Q: The target is a bacterial ribosomal-protein-alanine N-acetyltransferase.

Target sequence: MLTEEFSKFWEIYDSSFPEDEKRDIQTQRKLLSNNKYKIILYYNKNGEMVGFVALWMLGDIVFLEHLAIKKEFRGRGYGTKILKDIKKKYPGRVVLEVEPPKDETAIRRIKFYKKAGFHFNEHHYVQPPLGRRKKPVPLKIMSYPKPVPKEKFDHLVRYINKNIHHE

Starting minibinder: DGIEKLYHIAKDAFKNGLKIFFIDDEDDDDLKLFVVDYSNEPPSEEDIKEYKKILEKIKKKEQ

In silico complex, binder last:
């Protein structure tokens, strides 16, 4: 990723997620060299970066770790179009994390993904720390195109943790 | 201008071995996403063909 494009990406990334749900800049920059990790940048017709999606390519599973729209472009349908693009590119299983439905913002995000065909899985899940001095985060897993049965959920989590968090 | 920025973004991305493709949403003419796929995978022959098509489309939209 070119330095200028990384700076634009970072501005969106750093401003879009809580401290414990994102990596620091040096960790994120190093991650771009990982063969399983991919960032897709989305531009409008005016050449402006409107958002991105960060993915882990985990065999037959795509883990959508981060999706963000630049603040000034929110509410224009860009998130929906990005999810449509991801589903078209990766028609197999796509898995993502959401905050539990404890406040209005979290509920709206869950509804956003449900409208896109993702299923909310009730199972207990904790995101491992994303770096030094980062805390583990209780989250929930959503999955496309089908829910994850309880008997398969623990294996999925171990697989994610091994490949993304080295646990 | 915006089209010139997209042209330079596409050329720089392809020069650095990145995949690029164009999203044309028929429902919203103002929302045409130009996607740059930053990964460590080298572009295929099909990716190269798509890149050349995208550059032609960008140039034609200057009209």
């Amino acid at each position: 990723m070119l330095t200028e494009e990384f700076s634009k990406f970072w501005e969106i990334y750093d401003s879009s997620f809580p401290e414990d749900e994102k990596r620091d800049i040096q960790t994120q920059r190093k991650l771009l060299s990982n063969n399983k990790y991919k960032i897709i940048l989305y531009y409008n017709k005016n050449g402006e970066m409107v958002g991105f999606v960060a993915l882990w390519m985990l065999g037959d599973i795509v883990f959508l770790e981060h999706l963000a729209i630049k603040k000034e472009f929110r509410g224009r349908g860009y998130g929906t179009k990005i999810l449509k693009d991801i589903k078209k590119k990766y028609p197999g299983r796509v898995v993502l994390e959401v905050e539990p439905p404890k406040d209005e913002t979290a509920i709206r995000r869950i509804k956003f993904y449900k409208k896109a065909g993702f299923h909310f899985n009730e199972h207990h899940y904790v995101q491992p720390p994303l770096g030094r001095r980062k805390k583990p985060v209780p989250l929930k897993i959503m999955s496309y195109p089908k829910p994850v049965p309880k008997e398969k959920f623990d294996h999925l989590v171990r697989y994610i943790n091994k490949n993304i968090h080295h646990e | 201008d915006g089209i010139e920025k997209l042209y330079h973004i596409a050329k720089d991305a392809f020069k650095n071995g990145l995949k690029i493709f164009f999203i044309d949403d028929e429902d919203d003419d103002d929302l045409k996403l130009f996607v740059v796929d930053y990964s460590n995978e080298p572009p295929s022959e099909e990716d190269i063909k798509e890149y050349k098509k995208i550059l032609e489309k960008i140039k034609k939209k200057e009209q």

A: All structures and binding outcomes here are computed, not measured.

Q: Leu6, in the binder's first helix, rests against target Lys45 and Gly47. Gain, loss or no change from L6T?

A: A predicted loss. The binder can no longer be placed reliably on the target. Threonine is shorter, more polar and less suited to a helix, so it probably cannot replace leucine against this target loop.

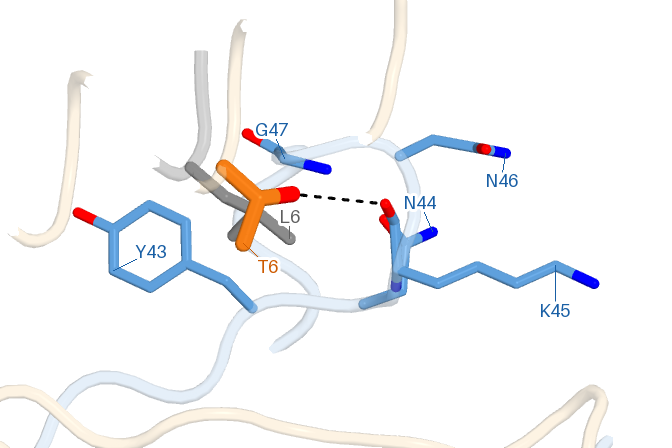
L6T near target Tyr43, Lys45 and Gly47, with the old side chain gray, the new one orange and target residues blue. Each close-up shows one of several predicted models, with close polar atoms joined by dashes; a bond that most other predictions lack is treated as absent in the text.

Q: Binder loop residue Lys32 only grazes target Tyr43, Asn44 and Lys45. Is K32Y bad news for binding?

A: No, the prediction is about neutral, so the parent stays. Tyrosine lies against target Lys45, but this contact seems to add little.

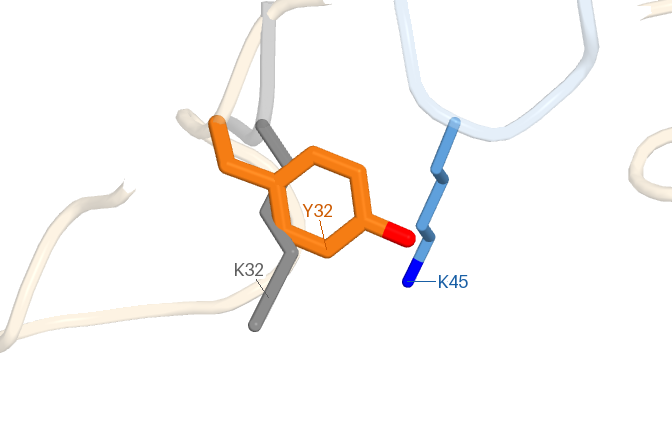
K32Y beside target Lys45.

Q: The binder's helical Asp12 touches target Leu2. Its loop residue Tyr38 contacts target Met1 and Leu41 and shares a backbone hydrogen bond with Ile39. What does D12L+Y38Q do to binding?

A: It leaves predicted binding about unchanged and is not kept. Leu12 still meets target Leu2, now joined by binder Asn16. Gln38 loses Leu41 but keeps the backbone bond, touches Met1 and Ile39, and hydrogen-bonds to the Met1 backbone. The substitutions could each be neutral, or they could offset each other.

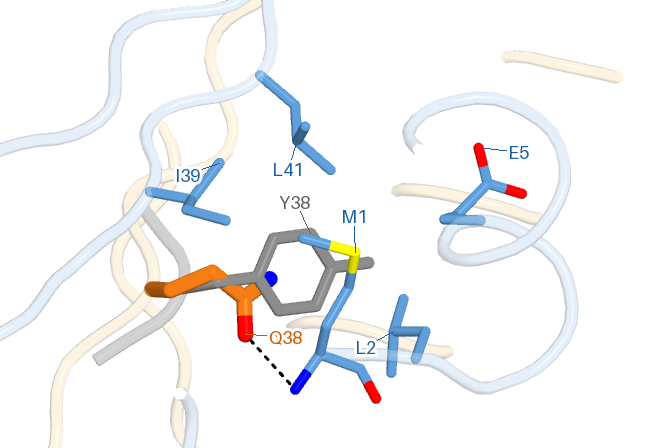
Y38Q among target Met1, Ile39 and Leu41.

Q: Back to binder Leu6, against target Lys45 and Gly47. Could L6I cost the binder some of its grip?

A: Yes, the predicted grip loosens, and the bound arrangement becomes uncertain. Isoleucine is as hydrophobic as leucine, but like threonine it branches next to the backbone. That suggests shape matters here.

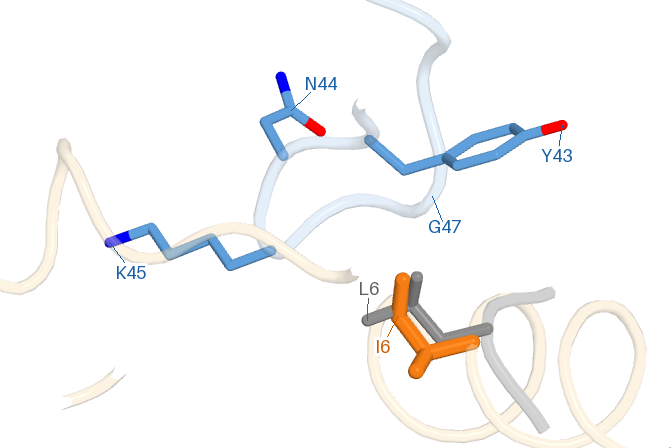
L6I near target Tyr43, Lys45 and Gly47.

Q: On the binder's first strand, Phe21 touches target Lys89. On its second, Leu33 sits among target Tyr42, Tyr78 and Lys81. Gain, loss or no change from F21Y+L33A?

A: A predicted loss, with no dependable model of the complex. Alanine probably leaves a gap between the target's tyrosines, though the hydroxyl added at position 21 may also contribute.

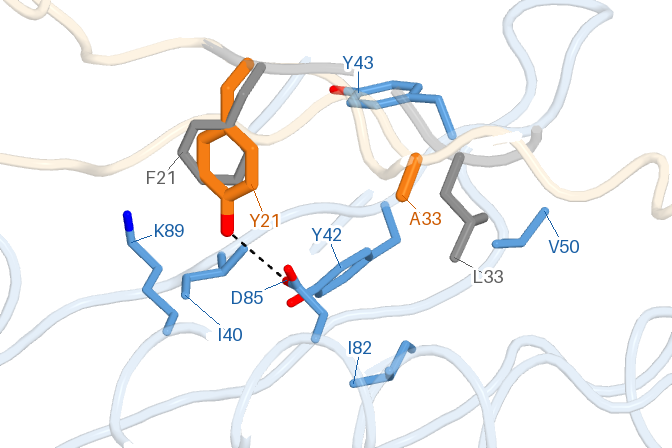
L33A and F21Y with target Tyr42, Ile82, Asp85 and Lys89.

Q: Binder loop residue Leu31 covers target Gly77, Tyr78 and Lys81, while Tyr38 meets target Met1, Ile39 and Leu41. Is L31Y+Y38F bad news?

A: Yes, predicted binding suffers, and the binder's position is unclear. A rigid ring may fit poorly at 31, or the hydroxyl may be missed at 38. This variant cannot separate the two.

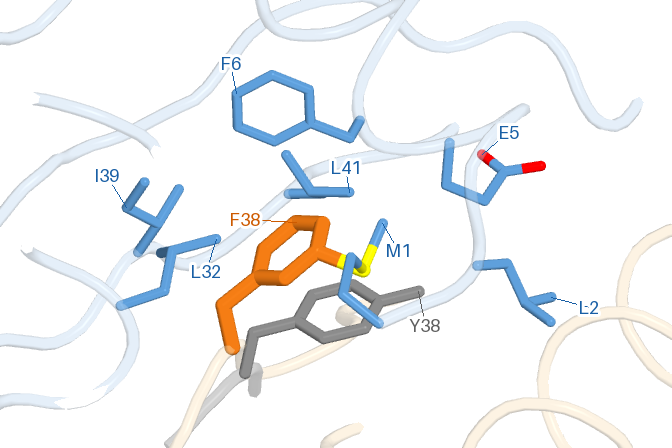
Y38F near target Met1, Ile39 and Leu41.

Q: Asp37, on the binder's second strand, contacts target Ile40 and forms a salt bridge with Lys38. Explain what D37S does.

A: It impairs predicted binding, leaving no trustworthy placement. Serine has no negative charge to pair with the target lysine, so the lost salt bridge is the likely cause.

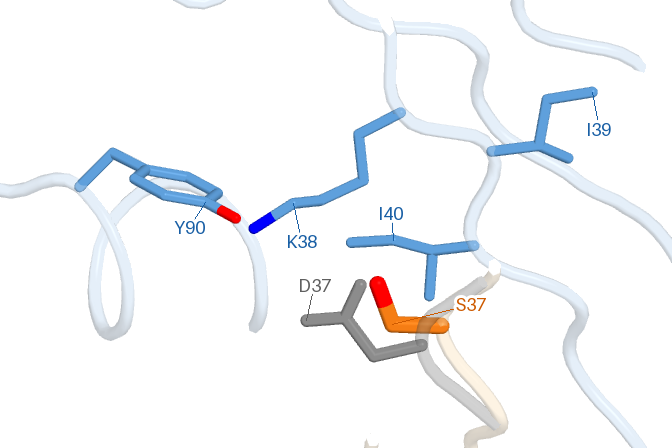
D37S beside target Lys38 and Ile40.

Q: Binder loop residue Asn40 touches target Ser33 and hydrogen-bonds to the backbone of Ser33 and Asn34. Could N40T weaken the grip?

A: No, the modelled grip stays about as before, and so does the parent. Threonine still touches target Ser33 but loses the hydrogen bonds. They may be worth little at an edge where water competes for them.

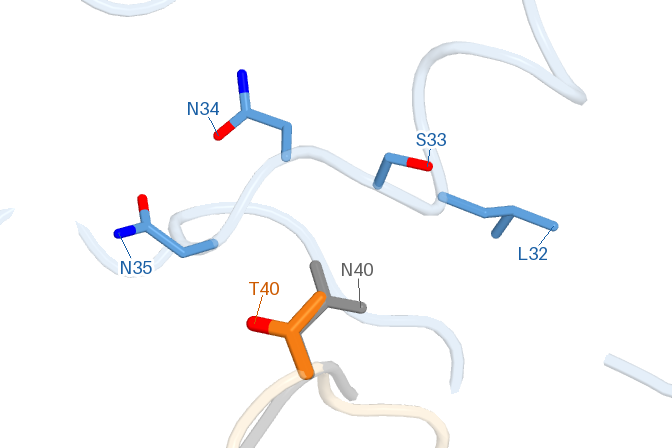
N40T near target Ser33, Asn34 and Asn35.

Q: Binder Leu33 contacts target Tyr42, Tyr78 and Lys81, and loop residue Ser39 leans on target Lys38. Gain, loss or no change from L33M+S39G?

A: A predicted gain, and this variant becomes the parent. Met33 keeps leucine's partners and also reaches target Tyr43 and Ile82, while Gly39 hardly meets Lys38. Binder Asp30 gains a hydrogen bond involving backbone with target Tyr78, and binder Asn40 now touches target Asn35. Long, flexible methionine may fill the hydrophobic patch better, and glycine may ease the loop's turn, but neither can take sole credit.

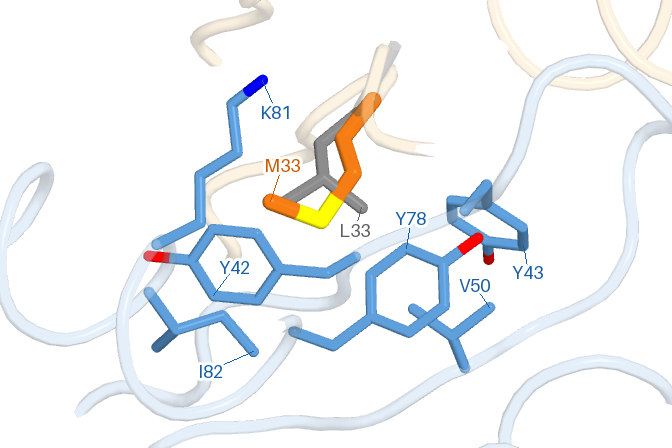
L33M among target Tyr42, Tyr43, Tyr78, Lys81 and Ile82.

Q: In this parent, binder Leu31 still lies on target Gly77, Tyr78 and Lys81. Is L31D bad news?

A: Yes, predicted binding suffers. Aspartate forms a salt bridge with target Lys81 but gives up Gly77 and Tyr78. Binder Asp30 also loses its bond to Tyr78, and Met33 its contact with Ile82. An exposed charge pair apparently cannot repay the lost hydrophobic cover.

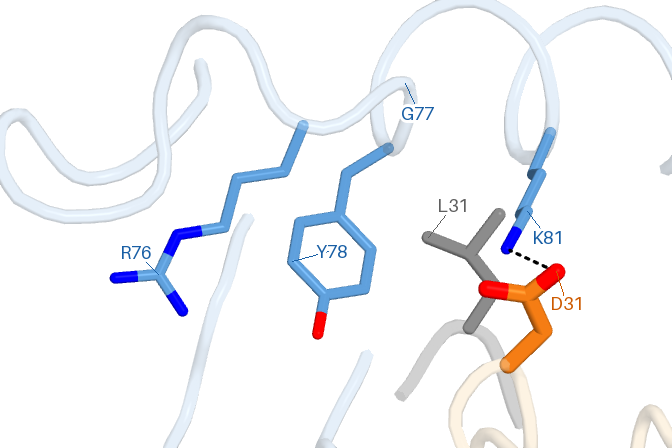
L31D near target Gly77, Tyr78 and Lys81.

Q: Binder Gly39 just brushes target Lys38. What does G39A do to binding?

A: It severely impairs predicted binding, and no reliable complex emerges. The contacts do not explain this. The loop may now use a backbone shape that favors glycine, although serine was tolerated in the starting design, so size alone is an incomplete explanation.

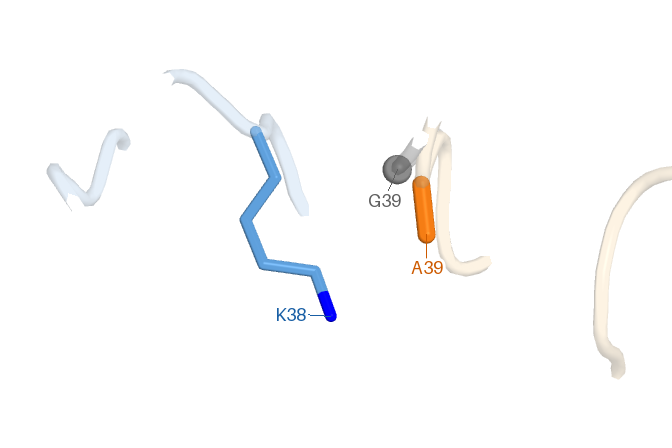
G39A beside target Lys38.

Q: Binder Tyr38 touches target Met1 and Leu41 and pairs with the Ile39 backbone. Could Y38F alone cost some grip?

A: Yes, the predicted grip loosens. Phenylalanine keeps all those interactions and also lies against Ile39, so the contacts offer no clear reason. Since glutamine was tolerated alongside D12L, this site may prefer a polar tip.

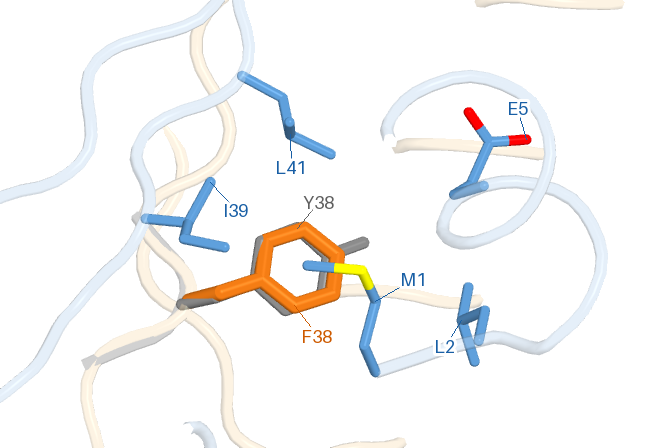
Y38F among target Met1, Glu5, Ile39 and Leu41.

Q: Ile23, on the binder's first strand, contacts target Tyr42, Lys81 and Asp85. Gain, loss or no change from I23H?

A: Essentially no predicted change, so the parent stays. Histidine hydrogen-bonds to target Asp85 but leaves Tyr42 and Lys81. Among other shifts, binder Glu26 gains a salt bridge with target Lys81, and binder Met33 loses target Tyr43. Polar gains seem to balance the lost packing.

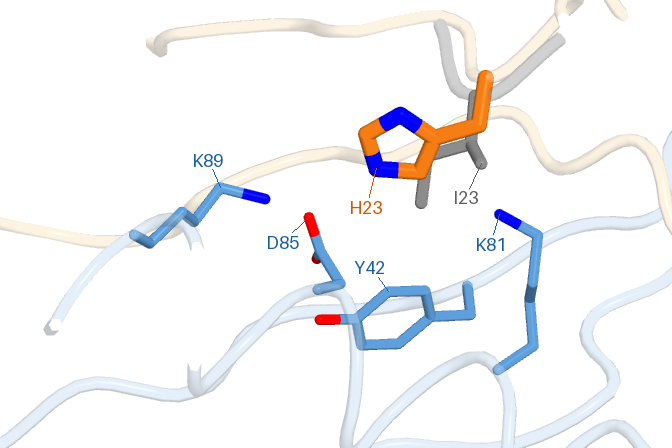
I23H near target Tyr42, Lys81 and Asp85.

Q: Gly2, in the binder's first helix, skims target Asn46 and Gly47, and Ile23 meets target Tyr42, Lys81 and Asp85. Is G2Y+I23V bad news?

A: Yes, predicted binding suffers badly, with no credible docked arrangement. Tyrosine may crowd the target loop, or valine may shorten the packing without histidine's compensating bond. Either or both could be responsible.

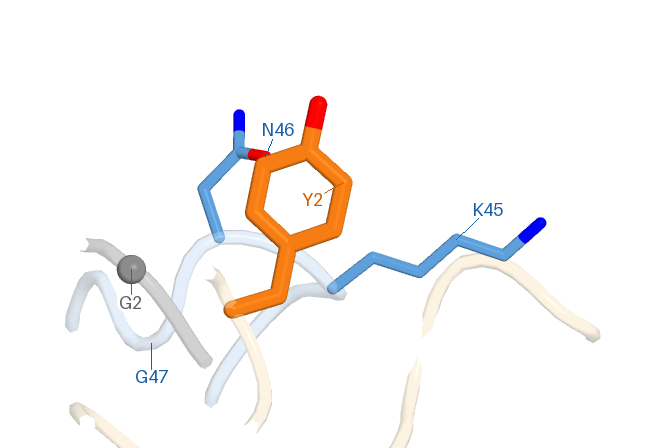
G2Y beside target Lys45, Asn46 and Gly47.

Q: Binder Leu6 rests on target Lys45 and Gly47. Val36, on the second strand, touches target Tyr43 and hydrogen-bonds backbone to backbone with Leu41. Explain what L6W+V36Y does.

A: It greatly impairs predicted binding, and the binder's placement is unresolved. Large rings may push the helix and strand away from the target. Position 6 has already proved sensitive, so Tyr36 cannot be singled out.

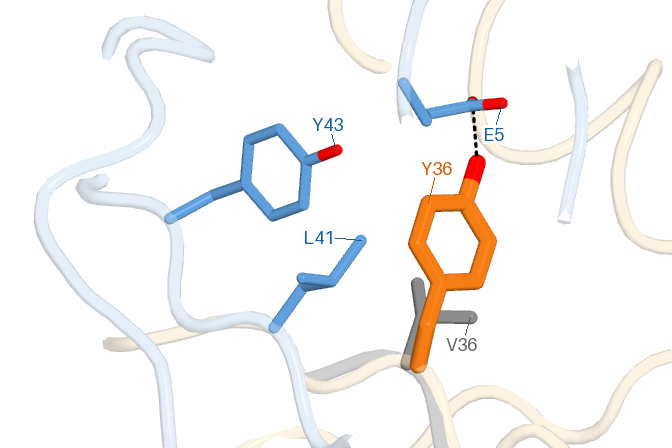
V36Y near target Glu5, Leu41 and Tyr43.

Q: Binder Asp12 touches target Leu2. Loop residue Asp30 has a salt bridge with target Lys45 and that hydrogen bond to Tyr78. Could D12L+D30E cost some grip?

A: No, the predicted grip tightens, and this becomes the parent. Both positions keep their interactions. Binder Asp29 adds a salt bridge with target Lys45, and binder Asp24 a hydrogen bond involving backbone with target Lys81. Leucine suits the nonpolar Leu2, and glutamate's reach may let the acidic loop settle better. D12L brought no net gain with Y38Q, but neither substitution is tested alone.

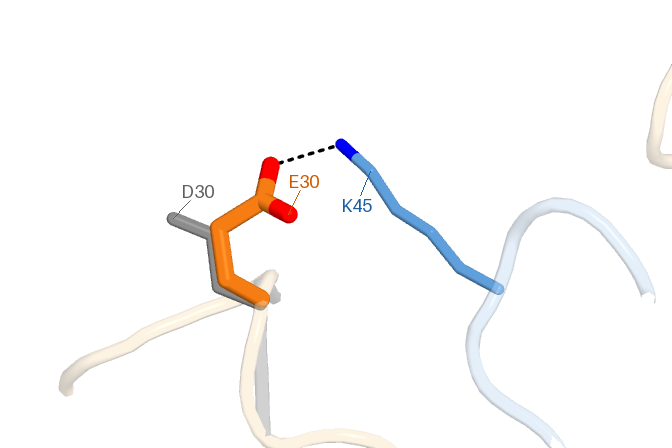
D30E beside target Lys45.

Q: Phe34, on the binder's second strand, shares a backbone hydrogen bond with target Tyr43. Gain, loss or no change from F34L?

A: A predicted gain, and it is kept. Leucine preserves the backbone bond. Binder Asp29 loses its bridge to target Lys45, Met33 loses target Lys81, and binder Lys5 approaches the like-charged target Lys8. None of that explains an improvement, though the smaller side chain may fit better within the binder itself.

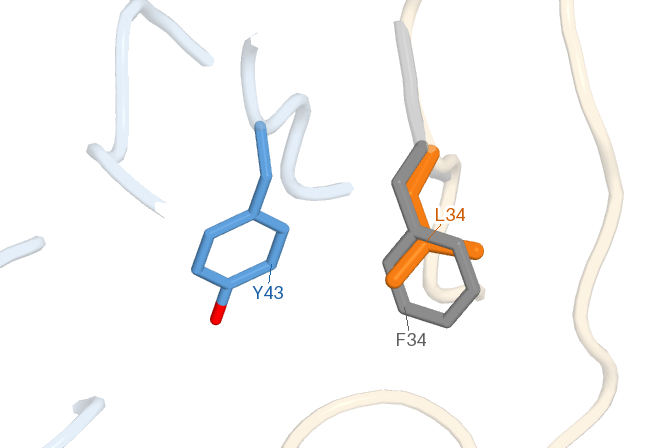
F34L beside target Tyr43.

Q: Which design comes out best?

A: This last variant, carrying D12L+D30E+L33M+F34L+S39G. It is predicted to bind far better than the starting design, with a confidently modelled interface.

Final sequence: DGIEKLYHIAKLAFKNGLKIFFIDDEDDDELKMLVVDYGNEPPSEEDIKEYKKILEKIKKKEQ

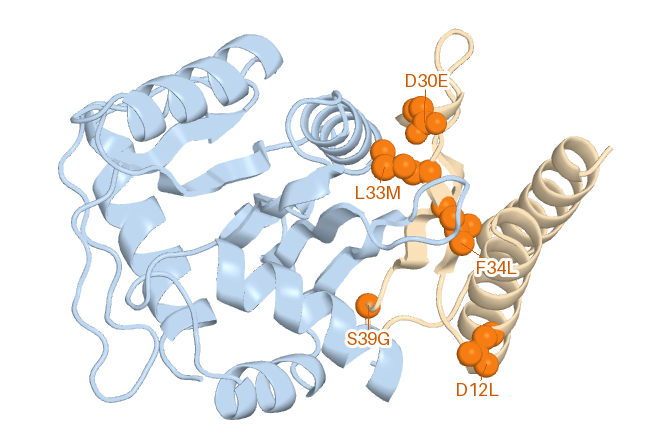
The final complex, with the target pale blue, the binder pale orange and the side chains that differ from the start as orange spheres.

Q: What does this target want from a binder?

A: The predictions favor a strand that pairs with the target's own, with binder residues 34, 36 and 38 bonding to the backbone of target Tyr43, Leu41 and Ile39. Hydrophobic side chains flank it: Leu31 over target Gly77 and Tyr78, Met33 against target Tyr42, Tyr43 and Tyr78, and Leu6 against target Lys45 and Gly47. Leucine is preferred to phenylalanine at 34, and the best design also sets Leu12 against target Leu2.

Acidic binder residues meet the surrounding target lysines: Asp37 with Lys38, Glu30 with Lys45 and Asp25 with Lys81. In the binder loop after the strand, tyrosine is favored over phenylalanine at 38, and glycine over alanine at 39. Binder positions 23, 32 and 40 each tolerate the single substitution tried.

The predictions argue against threonine or isoleucine at binder position 6, removing the charge at 37, and trading hydrophobic cover for a salt bridge at 31. Alanine at 33 and large rings at 2, 6, 31 or 36 also look risky, though each appears only alongside another substitution.